Client: My target is a NAC domain-containing protein from Apioideae: MEQESGQSSCLYQINPGFHFQPTALEVIVHYLQTKILKLPYYTGLINEHVDLYRNVTPDQLKGSAIIHRDEFMYFFTQVTRKYLNGKKYSRIVVDDQGNSLGYWKASQKGTEIKGVNGVPIGVETHLVYYNIKKRKTSWLMVEYKLVDNPYDKTNTEWTICKIYEGGRTNHEGDADTW

The starting design is a 67-residue minibinder: MSREEKNKEIFREVIKGALEKLKEAGYDLEVKVFEEDGNLYFEISEINEAAERLLSLLSPFEFRKVN

This is the structural model for those sequences.
């Protein structure tokens, strides 16, 4: 009788094949909004300790991700607008002397992510890394941010970035048989 | 260590880290993590605000209520 109301535990089973694969909506609602609103947030799944735009190229990020995965590394990082009131972002990776190490370039226009009521709450942008020689690499980023993302005096705003290595296979012998 | 065993260990660390953060924020929650017949389980002693926040943080992982 009274044991039913307050003393019962709840038991959960993790499905076989366990993965951390948040949807865009989950990234925005459960992690990004929580961070920005300064609510208690678990940091064990998304790395908060690496500035993606300072002193690191994507190939050096292996071992920086908190969760070991074959494909995906997740980071909290801030991105800077090029101009104080502009819509363009500076995604140049620089060293301590300000020299470019490479840059992330949007491969297409960002996509609005809508909440359950159909109202846009976030933007998902896909980017490709270009190295110091300005050559396109196989490194990819999915950047998540809020549609009304607050920014501070430094004109930066929080994002969550999923980084992974895509592949483009050059099949010179097989190009005609794909 | 197999990839499945690596993933189970990662989940144990996730739970531990989340509980530490909740405790730092003033939430009191006890969670037991155990393995039985090759399946990983977690048990929450009481569903309260802290438990709801933990479950929200874990939503990207696939889990189901057993009882």
């Amino acid at each position: 009788m009274e044991q039913e109301s307050g003393q019962s535990s709840c038991l959960y089973q993790i499905n076989p094949g366990f993965h951390f694969q948040p949807t865009a909506l989950e990234v925005i609602v459960h992690y990004l909004q929580t961070k920005i609103l300064k609510l208690p947030y678990y940091t064990g799944l998304i790395n908060e300790h690496v500035d993606l735009y300072r002193n690191v190229t994507p190939d050096q990020l292996k071992g920086s991700a908190i969760i070991h995965r074959d494909e995906f590394m997740y980071f909290f990082t801030q991105v800077t607008r090029k101009y104080l009131n502009g819509k363009k972002y500076s995604r140049i990776v620089v060293d301590d002397q300000g020299n470019s190490l490479g840059y992330w370039k949007a491969s297409q226009k960002g996509t609005e992510i809508k909440g359950v009521n159909g109202v846009p709450i976030g933007v998902e942008t896909h980017l490709v890394y270009y190295n110091i020689k300005k050559r396109k690499t196989s490194w990819l980023m999915v950047e998540y941010k809020l549609v009304d993302n607050p920014y501070d005096k430094t004109n930066t705003e929080w994002t969550i970035c999923k980084i992974y290595e895509g592949g483009r296979t050059n099949h010179e012998g097989d190009a005609d048989t794909w | 260590m197999s990839r499945e065993e690596k993933n189970k260990e990662i989940f144990r660390e996730v739970i531990k880290g989340a509980l530490e953060k909740l405790k730092e924020a003033g939430y009191d929650l006890e969670v037991k993590v155990f393995e039985e017949d090759g399946n990983l389980y977690f048990e929450i002693s009481e569903i309260n605000e802290a438990a709801e926040r933990l479950l929200s943080l874990l939503s990207p992982f696939e889990f189901r209520k057993v009882n």

How does it sit?

Consultant: All structures and changes in binding here are computed predictions, unconfirmed by measurement. The binder's second and third strands flank the target's Cys10 to Ile14 strand, pairing with its backbone. Binder Phe42 and Phe63 both rest against target Tyr12 and Ile14. The binder's first helix runs past target Phe18, Tyr42 and Pro40, while its Pro60 and Phe61 loop meets the region around target Phe20. Each trial is compared with the template, the best design so far.

Client: What does Ile10→Thr/Phe63→Thr do?

Consultant: The modelled interaction gets much weaker. Ile10, on the first helix, only grazes target Ile67, whereas Phe63 covers target Tyr12 and Ile14. Small, polar threonine probably cannot replace that ring, but the variant has no reliable pose to check.

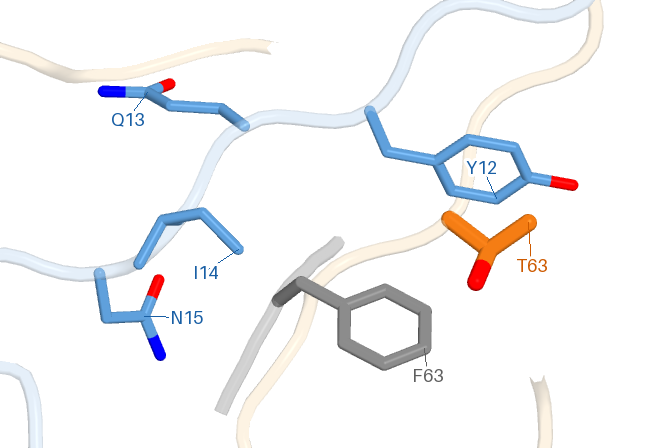
Phe63→Thr on the template's pose near target Tyr12 and Ile14, with the old side chain gray, the new orange and target residues blue. Only one of the repeated predictions is pictured each time, with dashes for its possible hydrogen bonds; the description keeps to bonds found in a majority of the models.

Client: And Phe42→Arg/Phe63→Tyr?

Consultant: That is far less likely to bind, by the model, and cannot be placed with confidence. The swaps bring a charge and a hydroxyl to the hydrophobic patch at target Tyr12 and Ile14, and burying either could be costly.

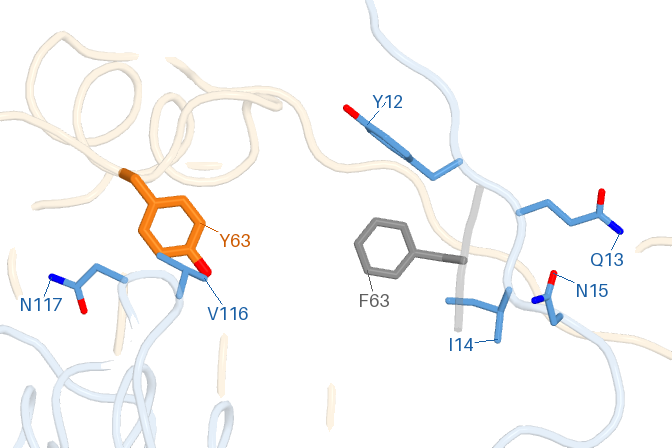
Phe63→Tyr on the template's pose, with target Tyr12 to Asn15, Val116 and Asn117.

Client: What about Phe42→Tyr/Pro60→Glu?

Consultant: It scores below the template. Pro60 normally nestles against target Phe20, Pro22 and Tyr31, and glutamate trades its rigid ring for a flexible charge. Tyr42 adds a hydroxyl where the binder meets target Ile14. Either might hurt, though the pose is uncertain.

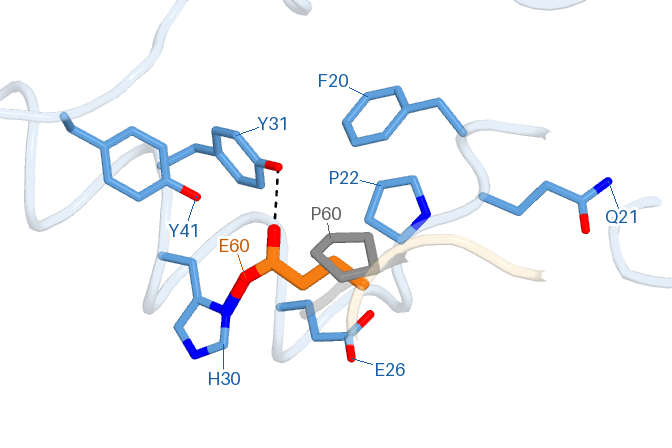
Pro60→Glu among target Phe20, Pro22, Glu26 and Tyr31.

Client: How does Arg3→Tyr/Phe11→Tyr/Glu13→Val fare?

Consultant: These first-helix swaps are predicted to weaken binding. Arg3 and Glu13 only brush target His68 and Tyr42, respectively, while Phe11 lies against target Ile14 and Phe18. A hydroxyl may fit poorly there, but no dependable pose emerges.

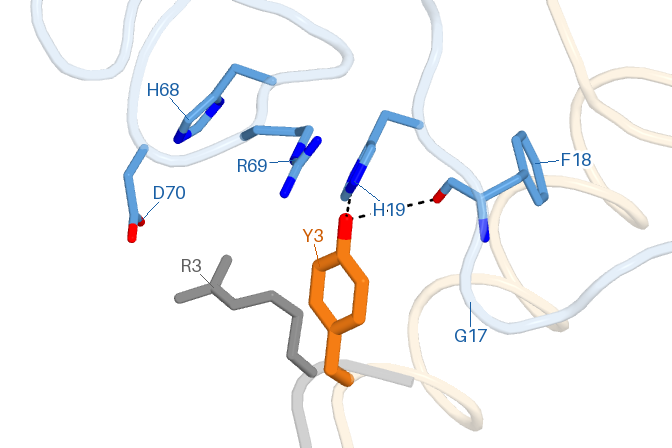
Arg3→Tyr near target Phe18, His19 and His68.

Client: Suppose we make Asn7→Arg/Tyr41→Thr/Leu57→His?

Consultant: The modelled interaction gets weaker, leaving the placement unclear. In the template, Asn7 hydrogen-bonds to the backbone of target Phe18, Tyr41 covers target Leu11 and Gln13, and Leu57 touches target Tyr42. A bulkier residue at 7 and less hydrophobic cover at the others are plausible causes.

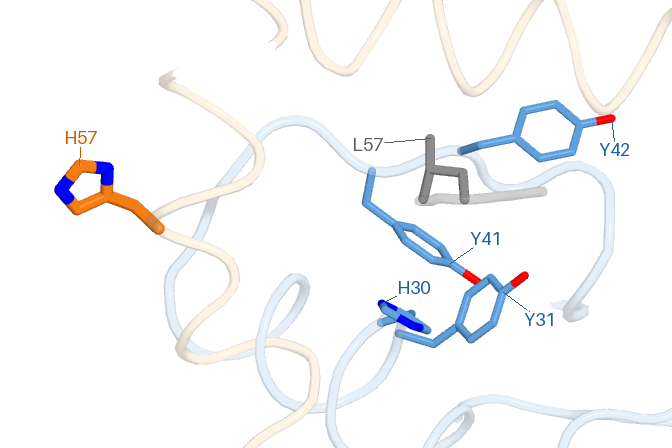
Leu57→His on the template's pose beside target His30, Tyr31, Tyr41 and Tyr42.

Client: What happens with Asn7→Ser/Val14→Ala/Ser45→Asp?

Consultant: It scores about level with the template, which stays. Ser7 still touches target Phe18 without the hydrogen bond, Ala14 still reaches target Tyr42 and Leu45, and Asp45 remains peripheral in its loop. Smaller side chains seem tolerable at 7 and 14.

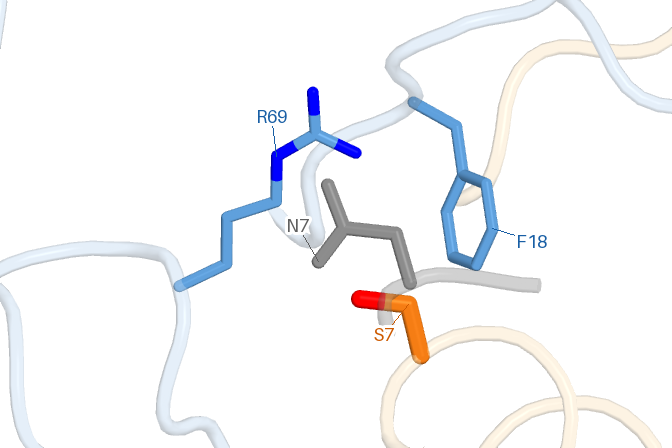
Asn7→Ser with target Phe18 and Arg69.

Client: And Lys21→Arg/Glu24→Tyr?

Consultant: The pair is predicted to strengthen binding and becomes the template. On the first helix, Lys21 hardly reaches the target and Glu24 has no lasting contact. Now Arg21 lies against target Leu39, Pro40 and Tyr41, and Tyr24 against Leu39 and Pro40. Their broad, flat groups probably cover this hydrophobic loop better, though their shares cannot be separated.

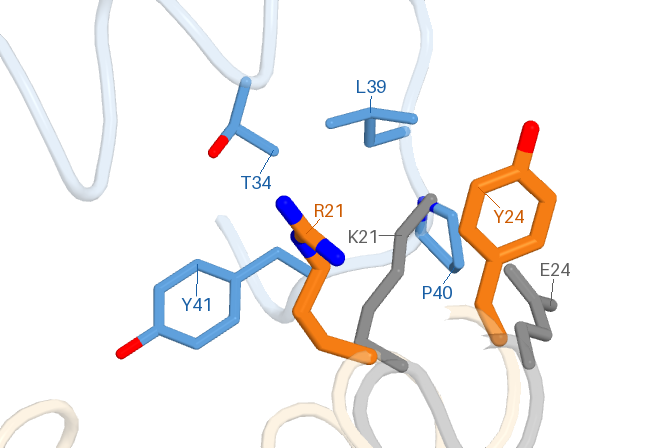
Lys21→Arg/Glu24→Tyr by target Leu39, Pro40 and Tyr41, with the old binder overlaid on the new pose.

Client: What comes of Phe11→Tyr/Phe61→Asn?

Consultant: It scores far below the template, with no trustworthy pose. Phe61 ordinarily sits among target Phe18, Phe20 and Leu45, a greasy cluster that asparagine would fill poorly. Tyr11 appears in an earlier setback too, but never alone, so either swap could contribute.

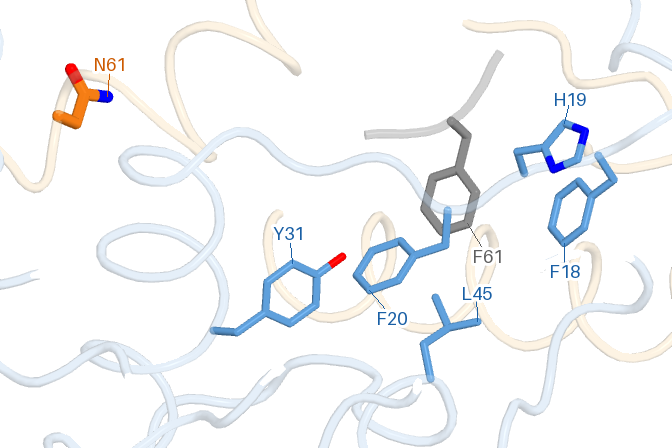
Phe61→Asn on the template's pose among target Phe18, Phe20 and Leu45.

Client: How about Glu43→Val/Ile44→Leu on the second strand?

Consultant: Predicted binding is essentially unchanged, so neither is kept. Val43 gives up the hydrogen bond to target Ser9 and most contact with Leu11. Leu44 preserves both the backbone pairing with target Cys10 and the contact with Tyr12, which may matter more here.

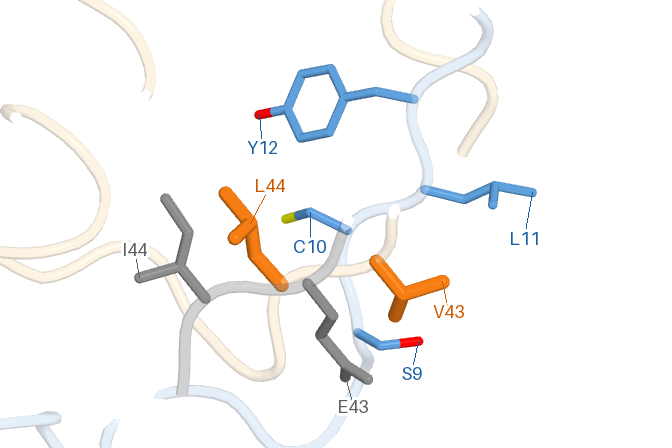
Glu43→Val/Ile44→Leu along target Ser9 to Tyr12.

Client: What does Arg21→Gln/Glu62→Asp give?

Consultant: A design much less likely to bind, by the model, with an unresolved pose. Glutamine is shorter than arginine and may cover less of target Leu39 to Tyr41. Aspartate shortens a loop side chain that hydrogen-bonds to target Asn15. This trial alone cannot divide the blame.

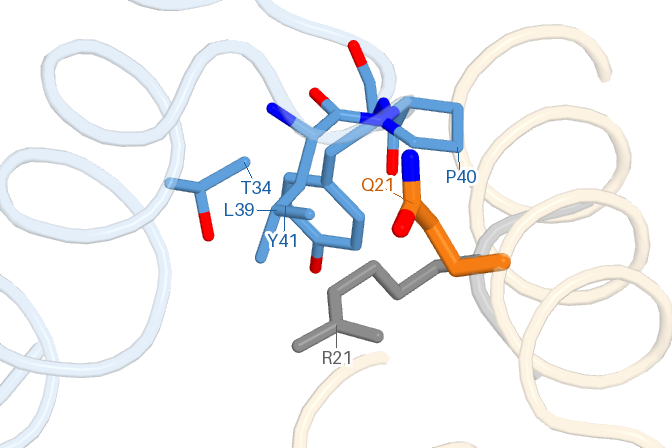
Arg21→Gln on the template's pose near target Thr34, Leu39, Pro40 and Tyr41.

Client: And Val14→Leu/Pro60→Ser?

Consultant: The modelled interaction gets far weaker. Val14 meets target Tyr42 and Leu45, where leucine might crowd. Pro60 touches target Phe20, Pro22 and Glu26 and pairs with the Gln21 backbone, so serine might loosen that loop. Lacking a credible pose, both ideas are tentative.

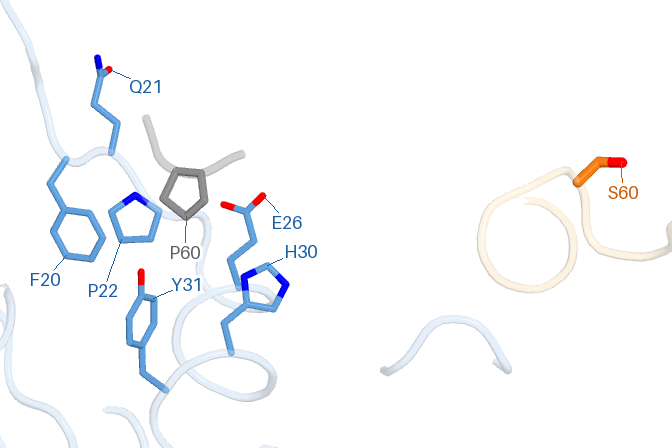
Pro60→Ser on the template's pose, with target Phe20 to Pro22 and Glu26.

Client: Where does Ala25→Glu/Ser56→Thr/Glu62→Asp land?

Consultant: Far above the template in predicted binding, so all three carry forward. Asp62 retains the hydrogen bonds to target Asn15 and nestles closer to it. Glu25 has no stable contact, and Thr56, like serine, only skims target His30. Elsewhere, binder Arg3 gains a hydrogen bond to target His19, and Arg21 to the Pro40 backbone. These shifts don't fully explain so large a gain. Since Asp62 is acceptable here, Gln21 looks the likelier cause of the earlier drop.

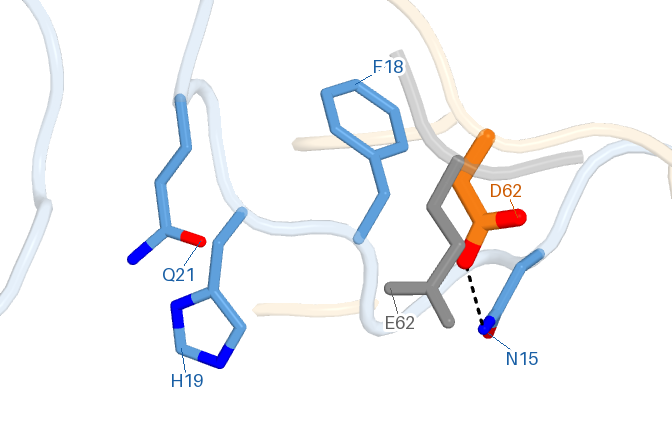
Glu62→Asp beside target Asn15, Phe18, His19 and Gln21.

Client: What about Arg21→Met/Asn39→Lys/Phe42→Ile?

Consultant: It is less likely to bind, by the model. Met21 still covers the target's Leu39 loop but cannot make arginine's hydrogen bonds to Thr34 and the Pro40 backbone. On the second strand, Lys39 loses asparagine's hydrogen bond to target Gln13, and Ile42 keeps its backbone pairing but no longer rests on the target's Tyr12. Each loss could contribute.

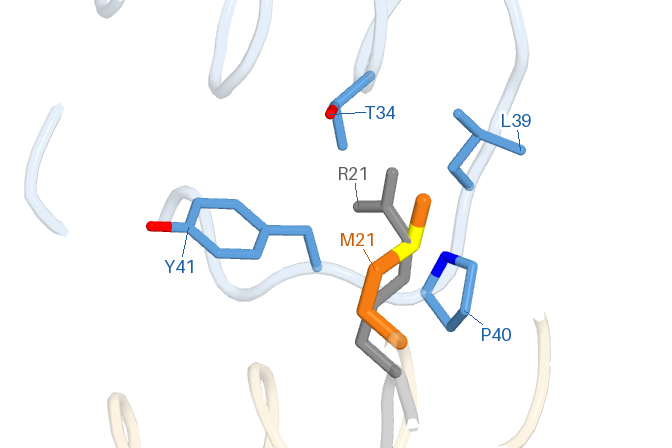
Arg21→Met near target Thr34, Leu39, Pro40 and Tyr41.

Client: How does Tyr24→Gln/Ile47→Asp compare?

Consultant: It scores below the template. Gln24 keeps contact with target Pro40 but lets go of Leu39, and Asp47, in a loop, only grazes target Cys10, which isoleucine lies against. Both remove hydrophobic surface, a likely reason.

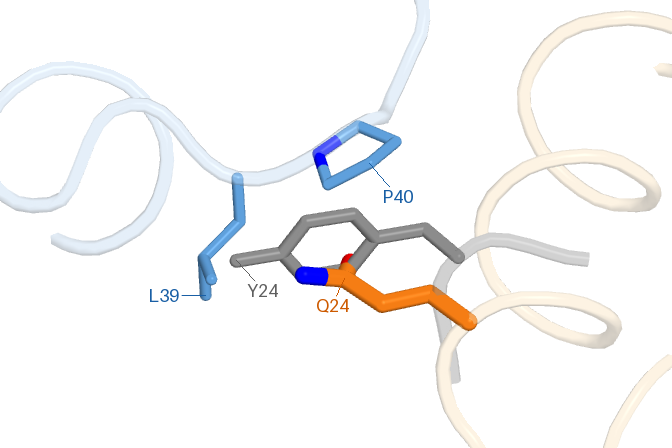
Tyr24→Gln with target Leu39 and Pro40.

Client: And Phe42→Ala/Phe63→His?

Consultant: These are predicted to weaken binding sharply. Ala42 holds the backbone pairing but loses side-chain contact with target Tyr12 and Ile14, while His63 touches only Tyr12. Neither now covers Ile14, suggesting that strand pairing needs hydrophobic support.

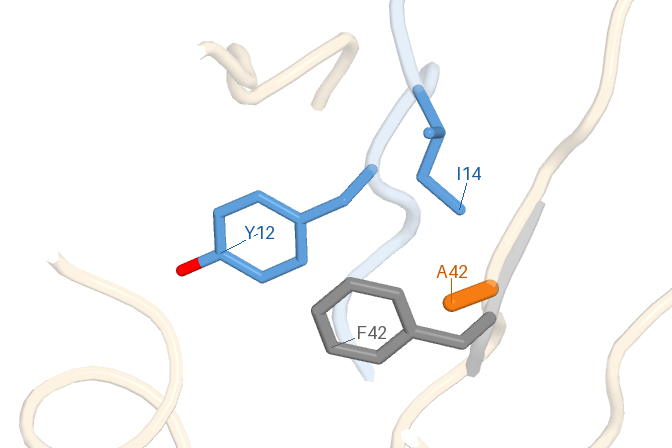
Phe42→Ala opposite target Tyr12 and Ile14.

Client: What follows from Leu57→Phe/Phe63→Leu?

Consultant: The modelled interaction gets weaker. Phe57, on the second helix, keeps leucine's contacts with target Tyr41 and adds His30. Leu63 reaches target Ile14 but misses Tyr12, so hydrophobicity without the ring's breadth may fall short.

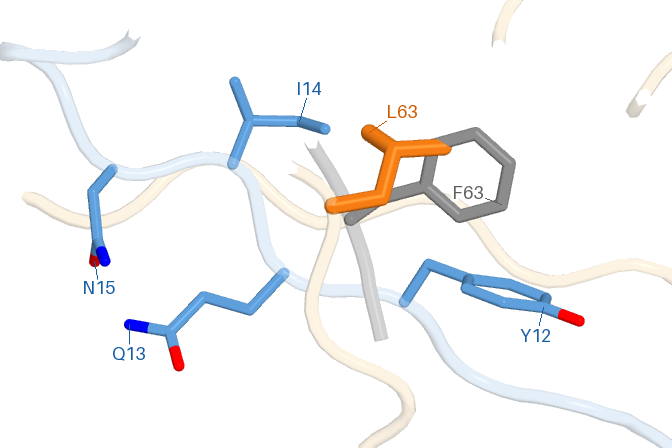
Phe63→Leu alongside target Tyr12 to Asn15.

Client: What about Arg21→His/Phe63→Ile?

Consultant: That scores well below the template, a large drop. His21 still hydrogen-bonds to the target's Pro40 backbone but loses the Thr34 bond and the close fit on Leu39 and Pro40. Ile63, like leucine, misses target Tyr12. Both side chains appear too short.

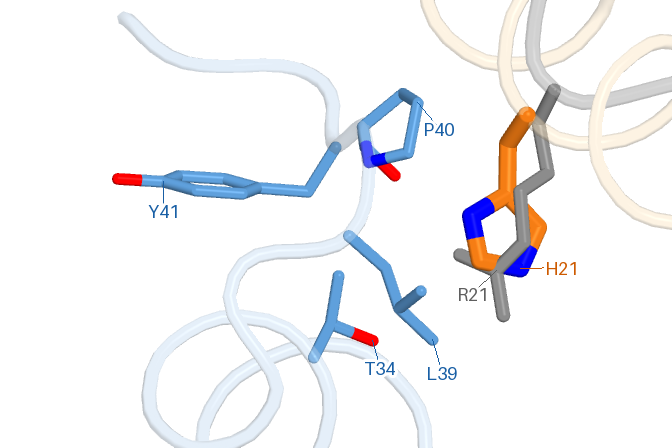
Arg21→His by target Thr34, Leu39, Pro40 and Tyr41.

Client: And Asp28→Glu/Val66→Gln?

Consultant: The design is more likely to bind, by the model, and both swaps stay. Near the binder's end, Gln66 keeps valine's backbone pairing with target Leu11 and its contacts from Leu11 to Gln13, and its amide adds a hydrogen bond to Gln13. That is the likelier explanation, since loop position 28 stays clear of the target, but neither swap is tested alone.

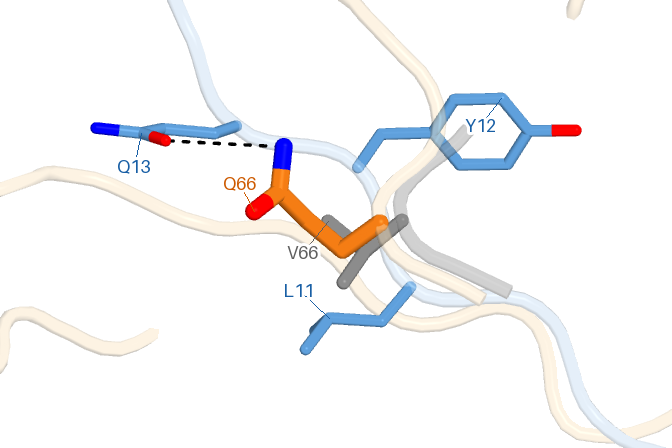
Val66→Gln against target Leu11, Tyr12 and Gln13.

Client: Which design is best overall?

Consultant: This last one, which has a confidently predicted interface and scores far above the start: MSREEKNKEIFREVIKGALERLKYEGYELEVKVFEEDGNLYFEISEINEAAERLLTLLSPFDFRKQN

It carries Lys21→Arg/Glu24→Tyr/Ala25→Glu/Asp28→Glu/Ser56→Thr/Glu62→Asp/Val66→Gln.

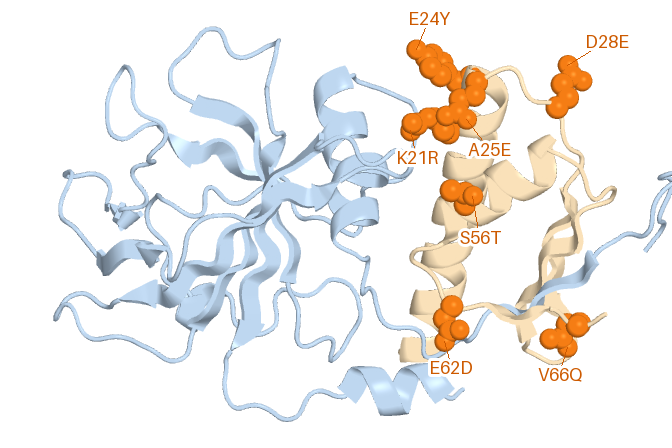
The final complex, with the target pale blue, the binder pale orange and side chains differing from the start as orange spheres.

Client: So what does this target want from a binder?

Consultant: The predictions favor backbone pairing on both sides of the target's Cys10 to Ile14 strand, with binder Phe42 and Phe63 each spanning target Tyr12 and Ile14. They also favor rigid Pro60 and aromatic Phe61 near target Pro22 and Phe20, and long Arg21 and broad Tyr24 over target Leu39 and Pro40. Polar partners suit the edges: binder Asn39 and Gln66 for target Gln13, and Asp62 for target Asn15.

Binder positions 43 and 44 appear more forgiving, and 7 and 14 accept smaller residues. The predictions argue against shrinking or adding polarity to the phenylalanines at 11, 42, 61 and 63, replacing Pro60, or shortening Arg21. Because every trial combines swaps, the case for any single position remains an inference.